The target was ribonuclease H from Pandoravirus.

Target sequence: MATAGTRQTRTKRRWYAVRAGRQVGVFESWDEARASVAGHPGAAYRRFDDAESARAYVEGGRGTLTAPGTNVPLRVYVTVAPRVGVGAFRYGVYWGPGDPRNEAKALPGARQSERRAGLYAMERAVRAVAADRWVGPVEVCSDCSVAMVWARDYMPTWKANGWVTARGTEPVDVDILRALARAIDRASADVRFAYRLRADRSESLDAARHLASKKSAGGAAAPRMLAAGTSARSLSSS

Starting binder sequence: MISLYKNKKLIDKFDTSDDLFLFLLKEYRKQVKKNGEPFDEEDEGEFVASYIKAHEEGSPNVKIELE

The predicted pose of the binder on its target:
Amino acid sequence: MATAGTRQTRTKRRWYAVRAGRQVGVFESWDEARASVAGHPGAAYRRFDDAESARAYVEGGRGTLTAPGTNVPLRVYVTVAPRVGVGAFRYGVYWGPGDPRNEAKALPGARQSERRAGLYAMERAVRAVAADRWVGPVEVCSDCSVAMVWARDYMPTWKANGWVTARGTEPVDVDILRALARAIDRASADVRFAYRLRADRSESLDAARHLASKKSAGGAAAPRMLAAGTSARSLSSS
Amino acid sequence: MISLYKNKKLIDKFDTSDDLFLFLLKEYRKQVKKNGEPFDEEDEGEFVASYIKAHEEGSPNVKIELE
């Protein structure tokens, strides 16, 4: 295998379809594809110039997705962008380059925190898994440590005990936690949560963070008065 | 491979970010037990986040190296 290139001269996106590896799927980053296939016995992958061909290659190996050594989880990356000013926290849900399930929005509602935004993003990711009727293992990866502790380490216990913390009180953001738990119950997929260091130079995590930082259609920040002479809806508020 | 240093001393090495995360959860629980403090889920979450944040902010007391 040749050393993967990271040069700017490759501005046209390439798609790396992994049919068998640690994580099966379509990647835009060679580093991610390499992580899935390097040292993995029976790895099967191919580079493509378009996402549709890459997806077809992966789908053509569907039977092999359940074979030993190829049952690697589908990974989705969720993150919360650094807060700018007094606006809403923004989150990102990243499935891969050009994936229609990718989402970047402001956290809706008046209650704002990094933990709440991270939990909300996790719920959005699980809802997308259910909507696509995906079967098989799914790993929800995030650098949002406060949300990760709650979703992975506490939510199962709280769901089993009726949503009671060690202090005997209801968890903060329990409304989002219940929604996330219900989304997991409705999914056919086996959903797991995995922490990823922000300093880890994963291109997927970097892509998720860049996605979360963009302002696109969707959820809005808290209402703000518009300048005189404009009442345009373009409509920046919830 | 991930190496965690505290006050320039290697604490442990981890295969994944997830293993480091789980280690920090366990460290909080050991500290609370040793000090006789009550366990609190928000405090555990903040303990883990504080290590990561200290590294990200360049604190001399916590360093996380990726290899």

Every structure and outcome here is a computational prediction, untested by experiment.

## Design 1: E41V

Mutant E41V; predicted target binding diminished. In the binder's second helix, E41 had lain against target Y154, W158, T165 and A166, hydrogen bonding to Y154, W158 and the backbone of A166. Valine touched the target's aromatic W150, Y154 and W158, but made none of those bonds. It was probably too short and nonpolar to replace glutamate, and the starting binder remained the parent.

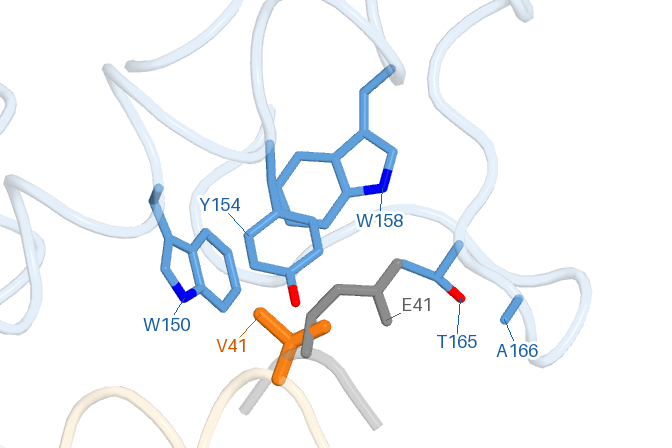
E41V beside target W150, Y154, W158, T165 and A166, with the old side chain gray, the new one orange and target residues blue. In every panel, a dashed line is a polar contact in that particular model; the text counts only contacts that most of the models share.

## Design 2: L66K

Here's what L66K did to this binder: it left predicted affinity about unchanged. Leucine, in the binder's third strand, had rested against target L197, A199 and D200. Lysine kept only D200, forming a salt bridge with it. The charge pair may have offset the lost nonpolar contact, and the parent kept its leucine.

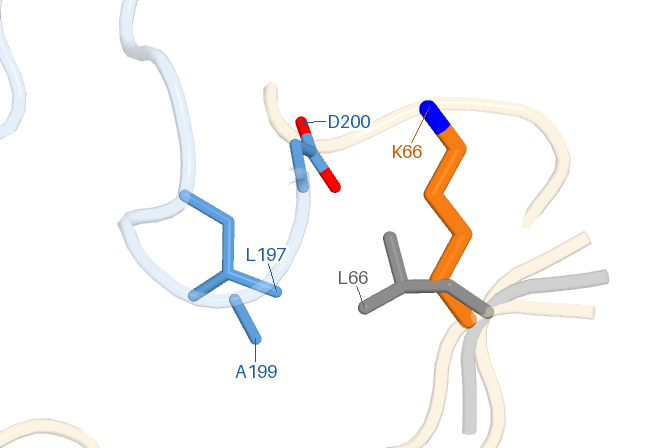
L66K near target L197, A199 and D200.

## Design 3: L66Y

Here L66Y kept predicted binding steady. Tyrosine met the same target residues as leucine: L197, A199 and D200. There seemed to be room for a ring but no reward for it, so the edit was set aside.

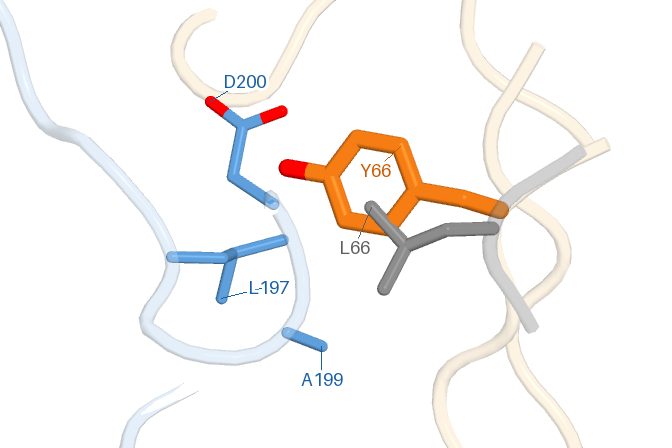
L66Y with target L197, A199 and D200.

## Design 4: L66A

Mutant L66A; predicted target binding preserved. Alanine reached only target A199, giving up L197 and D200. With charged, aromatic and small replacements all tolerated, binder position 66 probably contributed little, whatever it touched. The parent was unchanged.

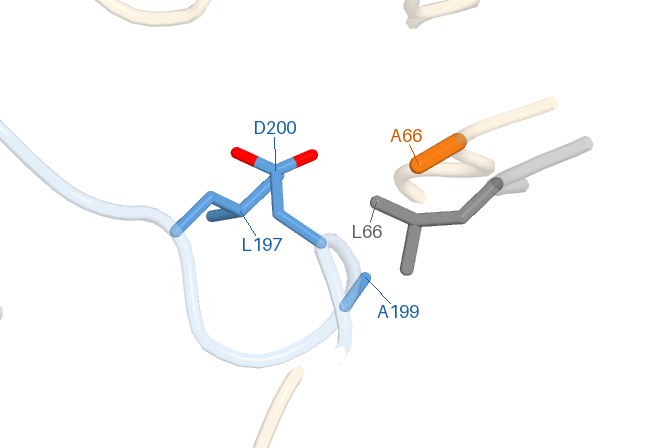
L66A alongside target L197, A199 and D200.

## Design 5: E41K

Here's what E41K did: it left modelled affinity roughly where it was. Lysine lost glutamate's hydrogen bonds and touched only target Y154. Elsewhere, a few nonpolar contacts went, but binder E46 gained a salt bridge to target R115, binder A49 met target V146, and binder E56 hydrogen bonded to target Y195. Those gains may have covered the losses. The parent kept E41.

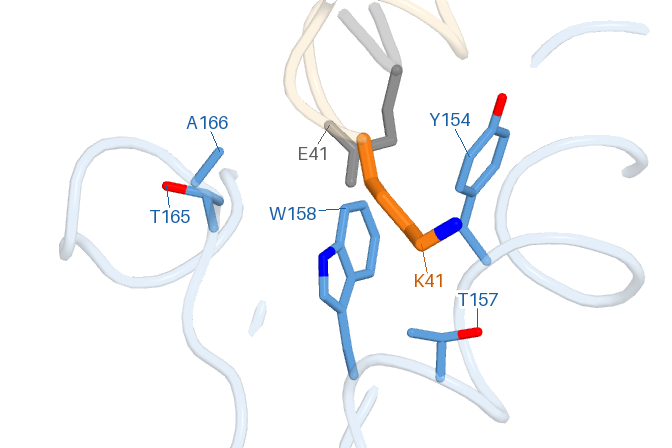
E41K near target Y154, W158, T165 and A166.

## Design 6: E41W

Here E41W lowered predicted binding. The complex could not be modelled with confidence, so there were no reliable new contacts to read. A bulky ring may have been a poor fit where glutamate had bonded to target Y154, W158 and A166, but that was only a guess. The edit was dropped.

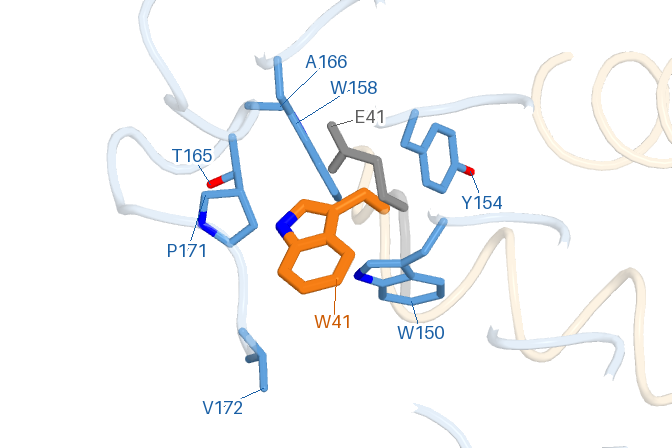
E41W shown with target W150, Y154, W158, T165 and A166.

## Design 7: A49D

Mutant A49D; predicted target binding enhanced. Alanine, farther along the binder's second helix, had only grazed target S145 and V146. Aspartate hydrogen bonded to S145 and settled against V146. That closer fit apparently outweighed the cost of bringing a negative charge near target E114. This design became the parent.

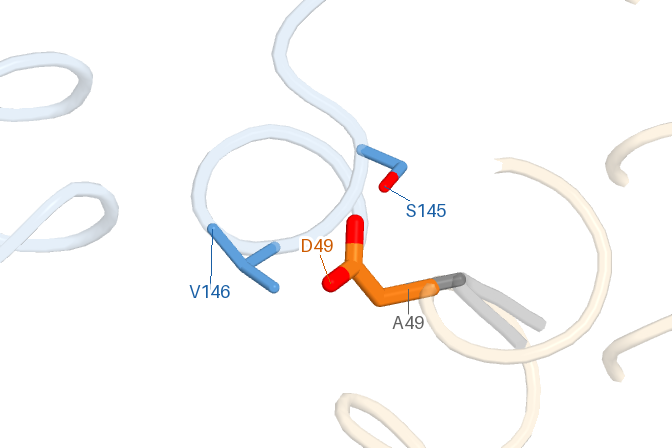
A49D beside target S145 and V146.

## Design 8: E42P

Here's what E42P did to the new parent: it lowered predicted affinity. Glutamate had leaned on target W150, and proline kept that contact while adding target T165. Binder S17 lost a hydrogen bond to target D200, but the contacts offered no clear explanation. Proline restricts the backbone and lacks an amide hydrogen, so it may have disturbed the second helix. It was not kept.

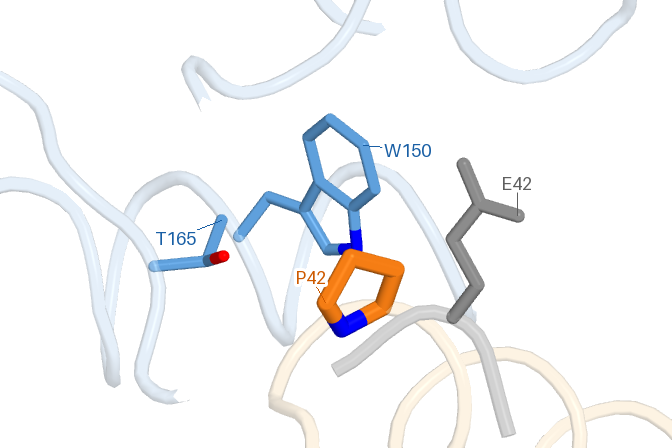
E42P with target W150 and T165, the old binder laid onto the new pose.

## Design 9: F39Y

Here F39Y held predicted binding steady. In the loop before the binder's second helix, phenylalanine had touched target Y154, whereas tyrosine touched target A166. Binder E41 gained a backbone hydrogen bond to Y154, while binder S17 lost its bond to target D200. The added hydroxyl found no bonding partner on the target, and the parent stood.

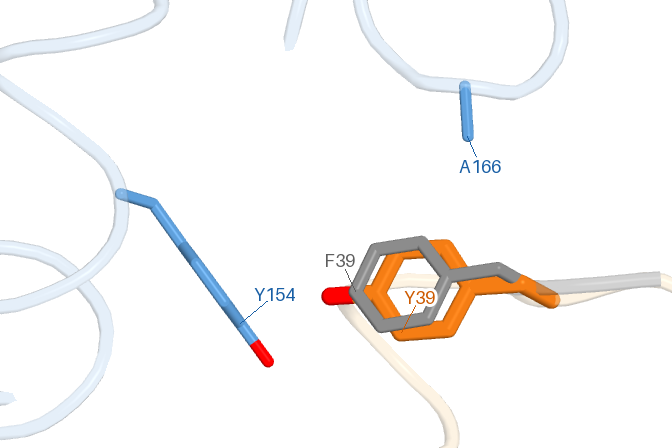
F39Y near target Y154 and A166.

## Design 10: L22Y

Mutant L22Y; predicted target binding preserved. Leucine, in the binder's first helix, had merely brushed target R152. Tyrosine lay against both R152 and D153 and hydrogen bonded to each, while the bond from binder S17 to target D200 again disappeared. Bonds to charged surface residues compete with water, which may be why they brought no clear gain. The edit was not carried forward.

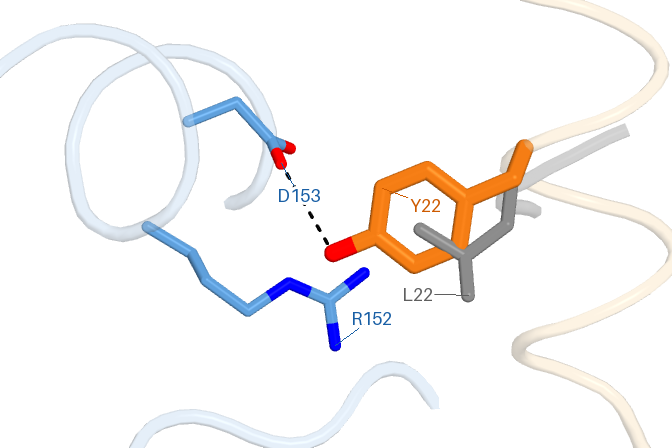
L22Y beside target R152 and D153.

## Design 11: G45A

Here's what G45A did to this binder: it raised predicted affinity greatly. Glycine, in the second helix, had hardly reached target V146 and V149. Alanine's methyl group nestled against target V149 and W150, probably filling a hydrophobic gap, and alanine also favors a helix more than glycine does.

Nearby, binder R29 gained a hydrogen bond to target Y154, and binder E41 and E42 reached target W150 and V172, respectively. Binder E41 lost its bond to target W158, and binder L25 drew back from target V149. This design, carrying A49D and G45A, became the parent.

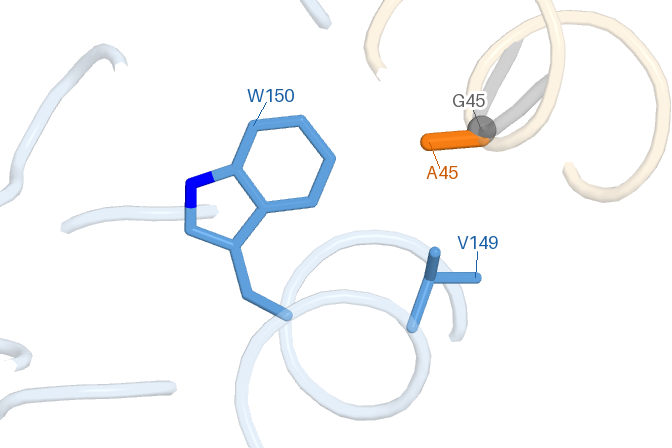
G45A with target V149 and W150, the old binder laid onto the new pose.

## Design 12: D18S

Here D18S left predicted binding about the same. In the binder's first helix, aspartate had formed salt bridges with target R152 and R196 and a hydrogen bond to the backbone of target Y195. Serine only skimmed R152 and Y195, and binder F21 also lost touch with R152. Those charge pairs were apparently worth less than they looked. The parent kept D18.

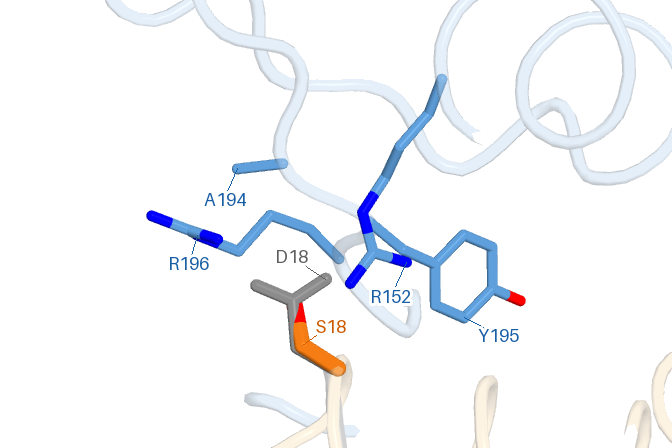
D18S near target R152, Y195 and R196.

## Design 13: D15E and L25F

Double mutant D15E and L25F; predicted target binding diminished. Binder position 15, in a loop, had no lasting target contact before or after. In the first helix, phenylalanine pressed against target V149, D153 and Y154, where leucine had only grazed the first two.

The binder moved on the target, its E41 regaining the bond to target W158 and its E44 losing contact with target Y154. The larger ring might have forced that move, but neither edit was tried alone, so neither could be blamed. Both were dropped.

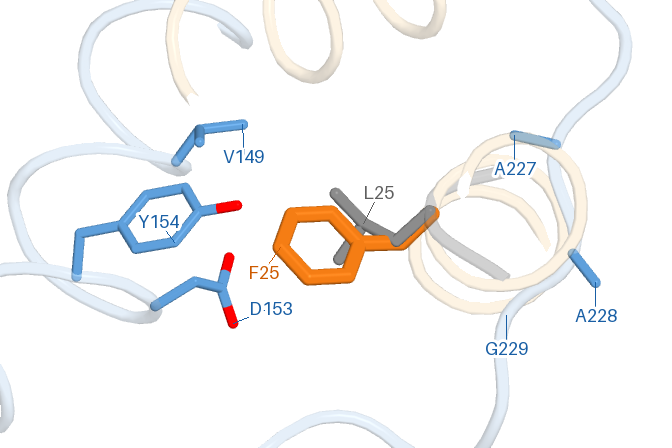
L25F with target V149, D153 and Y154, the old binder laid onto the new pose.

## Design 14: E41K

Here's what E41K did on the current parent: it lowered predicted affinity sharply. Glutamate had touched target W150, Y154, W158, T165 and A166, bonding to the backbone of A166. Lysine kept only Y154 and W158, with a hydrogen bond from its own backbone to Y154. The binder shifted, its R29 lost the bond to target Y154, and its F39 left target Y154 and A166.

The same edit had been neutral in the starting binder, where new contacts appeared elsewhere. This parent, perhaps more snugly seated, found no such compensation. E41 stayed.

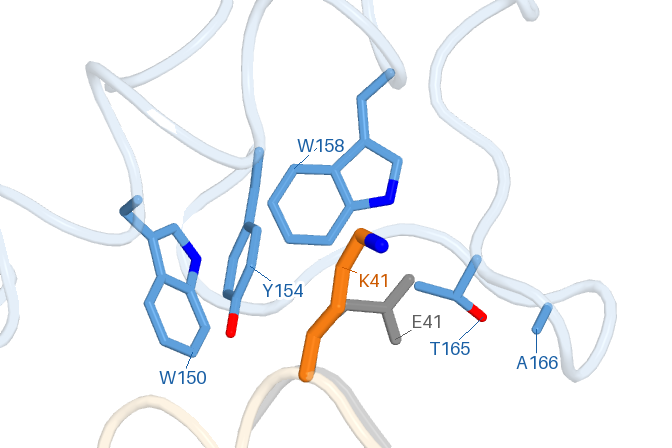
E41K among target W150, Y154, W158, T165 and A166.

## Design 15: D49T

Here D49T kept predicted binding roughly level. Threonine lay against target S145 and V146, giving up aspartate's hydrogen bond to S145 but also removing the negative charge near target E114. The binder repositioned, trading contacts around target W150, Y154 and W158, and its I52 reached target Y195. The effects may have cancelled, suggesting that filling this spot mattered more than charge. The parent kept D49.

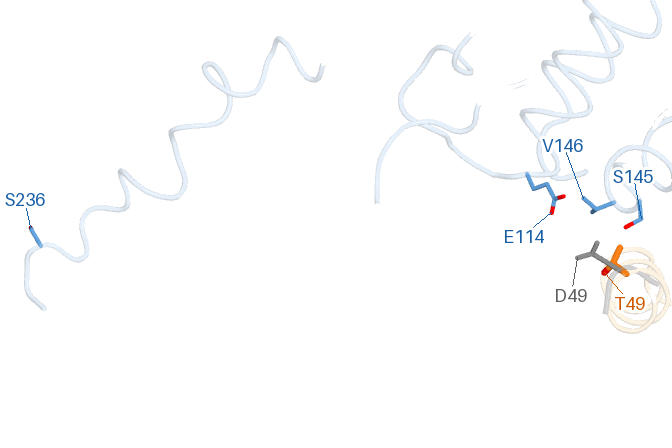
D49T beside target E114, S145 and V146.

## Design 16: S17P and F21I

Double mutant S17P and F21I; predicted target binding enhanced. Both edits lay in the binder's first helix. Proline kept serine's contacts with target Y195, R196 and L197, but not its hydrogen bond to the L197 backbone. Phenylalanine had spanned target S145, M148, V149, R152 and Y195, whereas isoleucine touched only Y195.

Binder D18 and L25 drew closer to target R152 and V149, respectively, and binder E41 gained a backbone bond to target Y154. Binder L20 lost target L197, and binder R29 and F39 lost Y154. The contacts did not readily explain the gain. Proline may have steadied the start of the helix, or isoleucine may have eased its seating, but their effects were never separated. Both edits were kept.

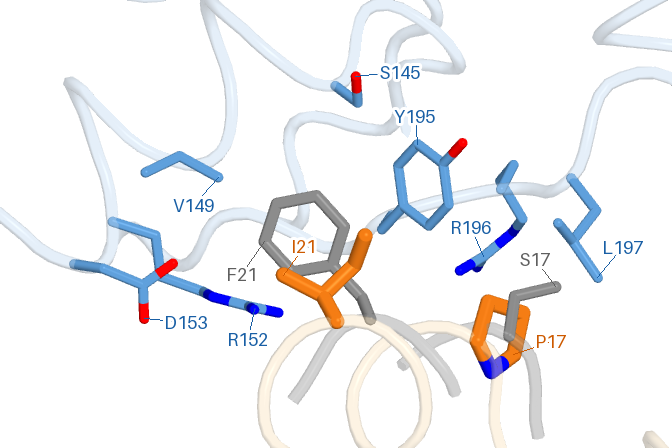
F21I and S17P with target S145, V149, R152, Y195, R196 and L197.

## What the target wanted

The best design overall combined A49D, G45A, S17P and F21I. It had a confidently modelled interface and was predicted to bind far better than the starting binder.

Final binder sequence: MISLYKNKKLIDKFDTPDDLILFLLKEYRKQVKKNGEPFDEEDEAEFVDSYIKAHEEGSPNVKIELE

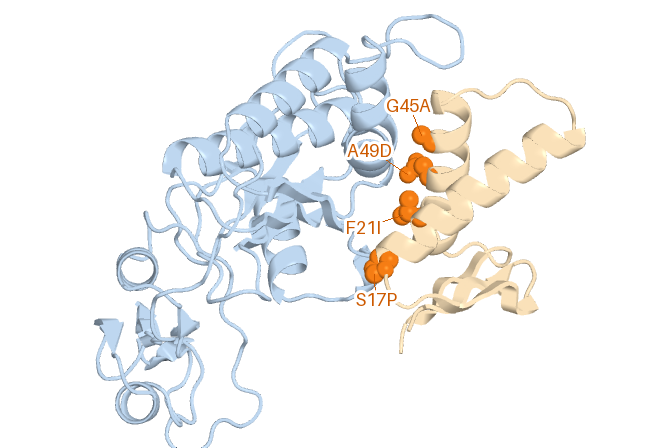
The whole final complex, with the target pale blue, the binder pale orange and the side chains that differ from the start as orange spheres.

The predictions favored a close fit along the binder's second helix. They preferred alanine to glycine at position 45, facing target W150, and a small polar residue, aspartate or threonine, at 49, against target S145 and V146. Glutamate at 41, bonding around target Y154, W158 and A166, was never bettered. In the first helix, they favored proline at 17 and isoleucine at 21 as a pair, next to target Y195.

Binder positions 18, 22, 39 and 66 tolerated the changes tried, and extra salt bridges or hydrogen bonds did not guarantee stronger predicted binding. The predictions argued against valine or tryptophan at 41, lysine there once G45A and A49D were in place, proline at 42, and the combination of D15E with L25F.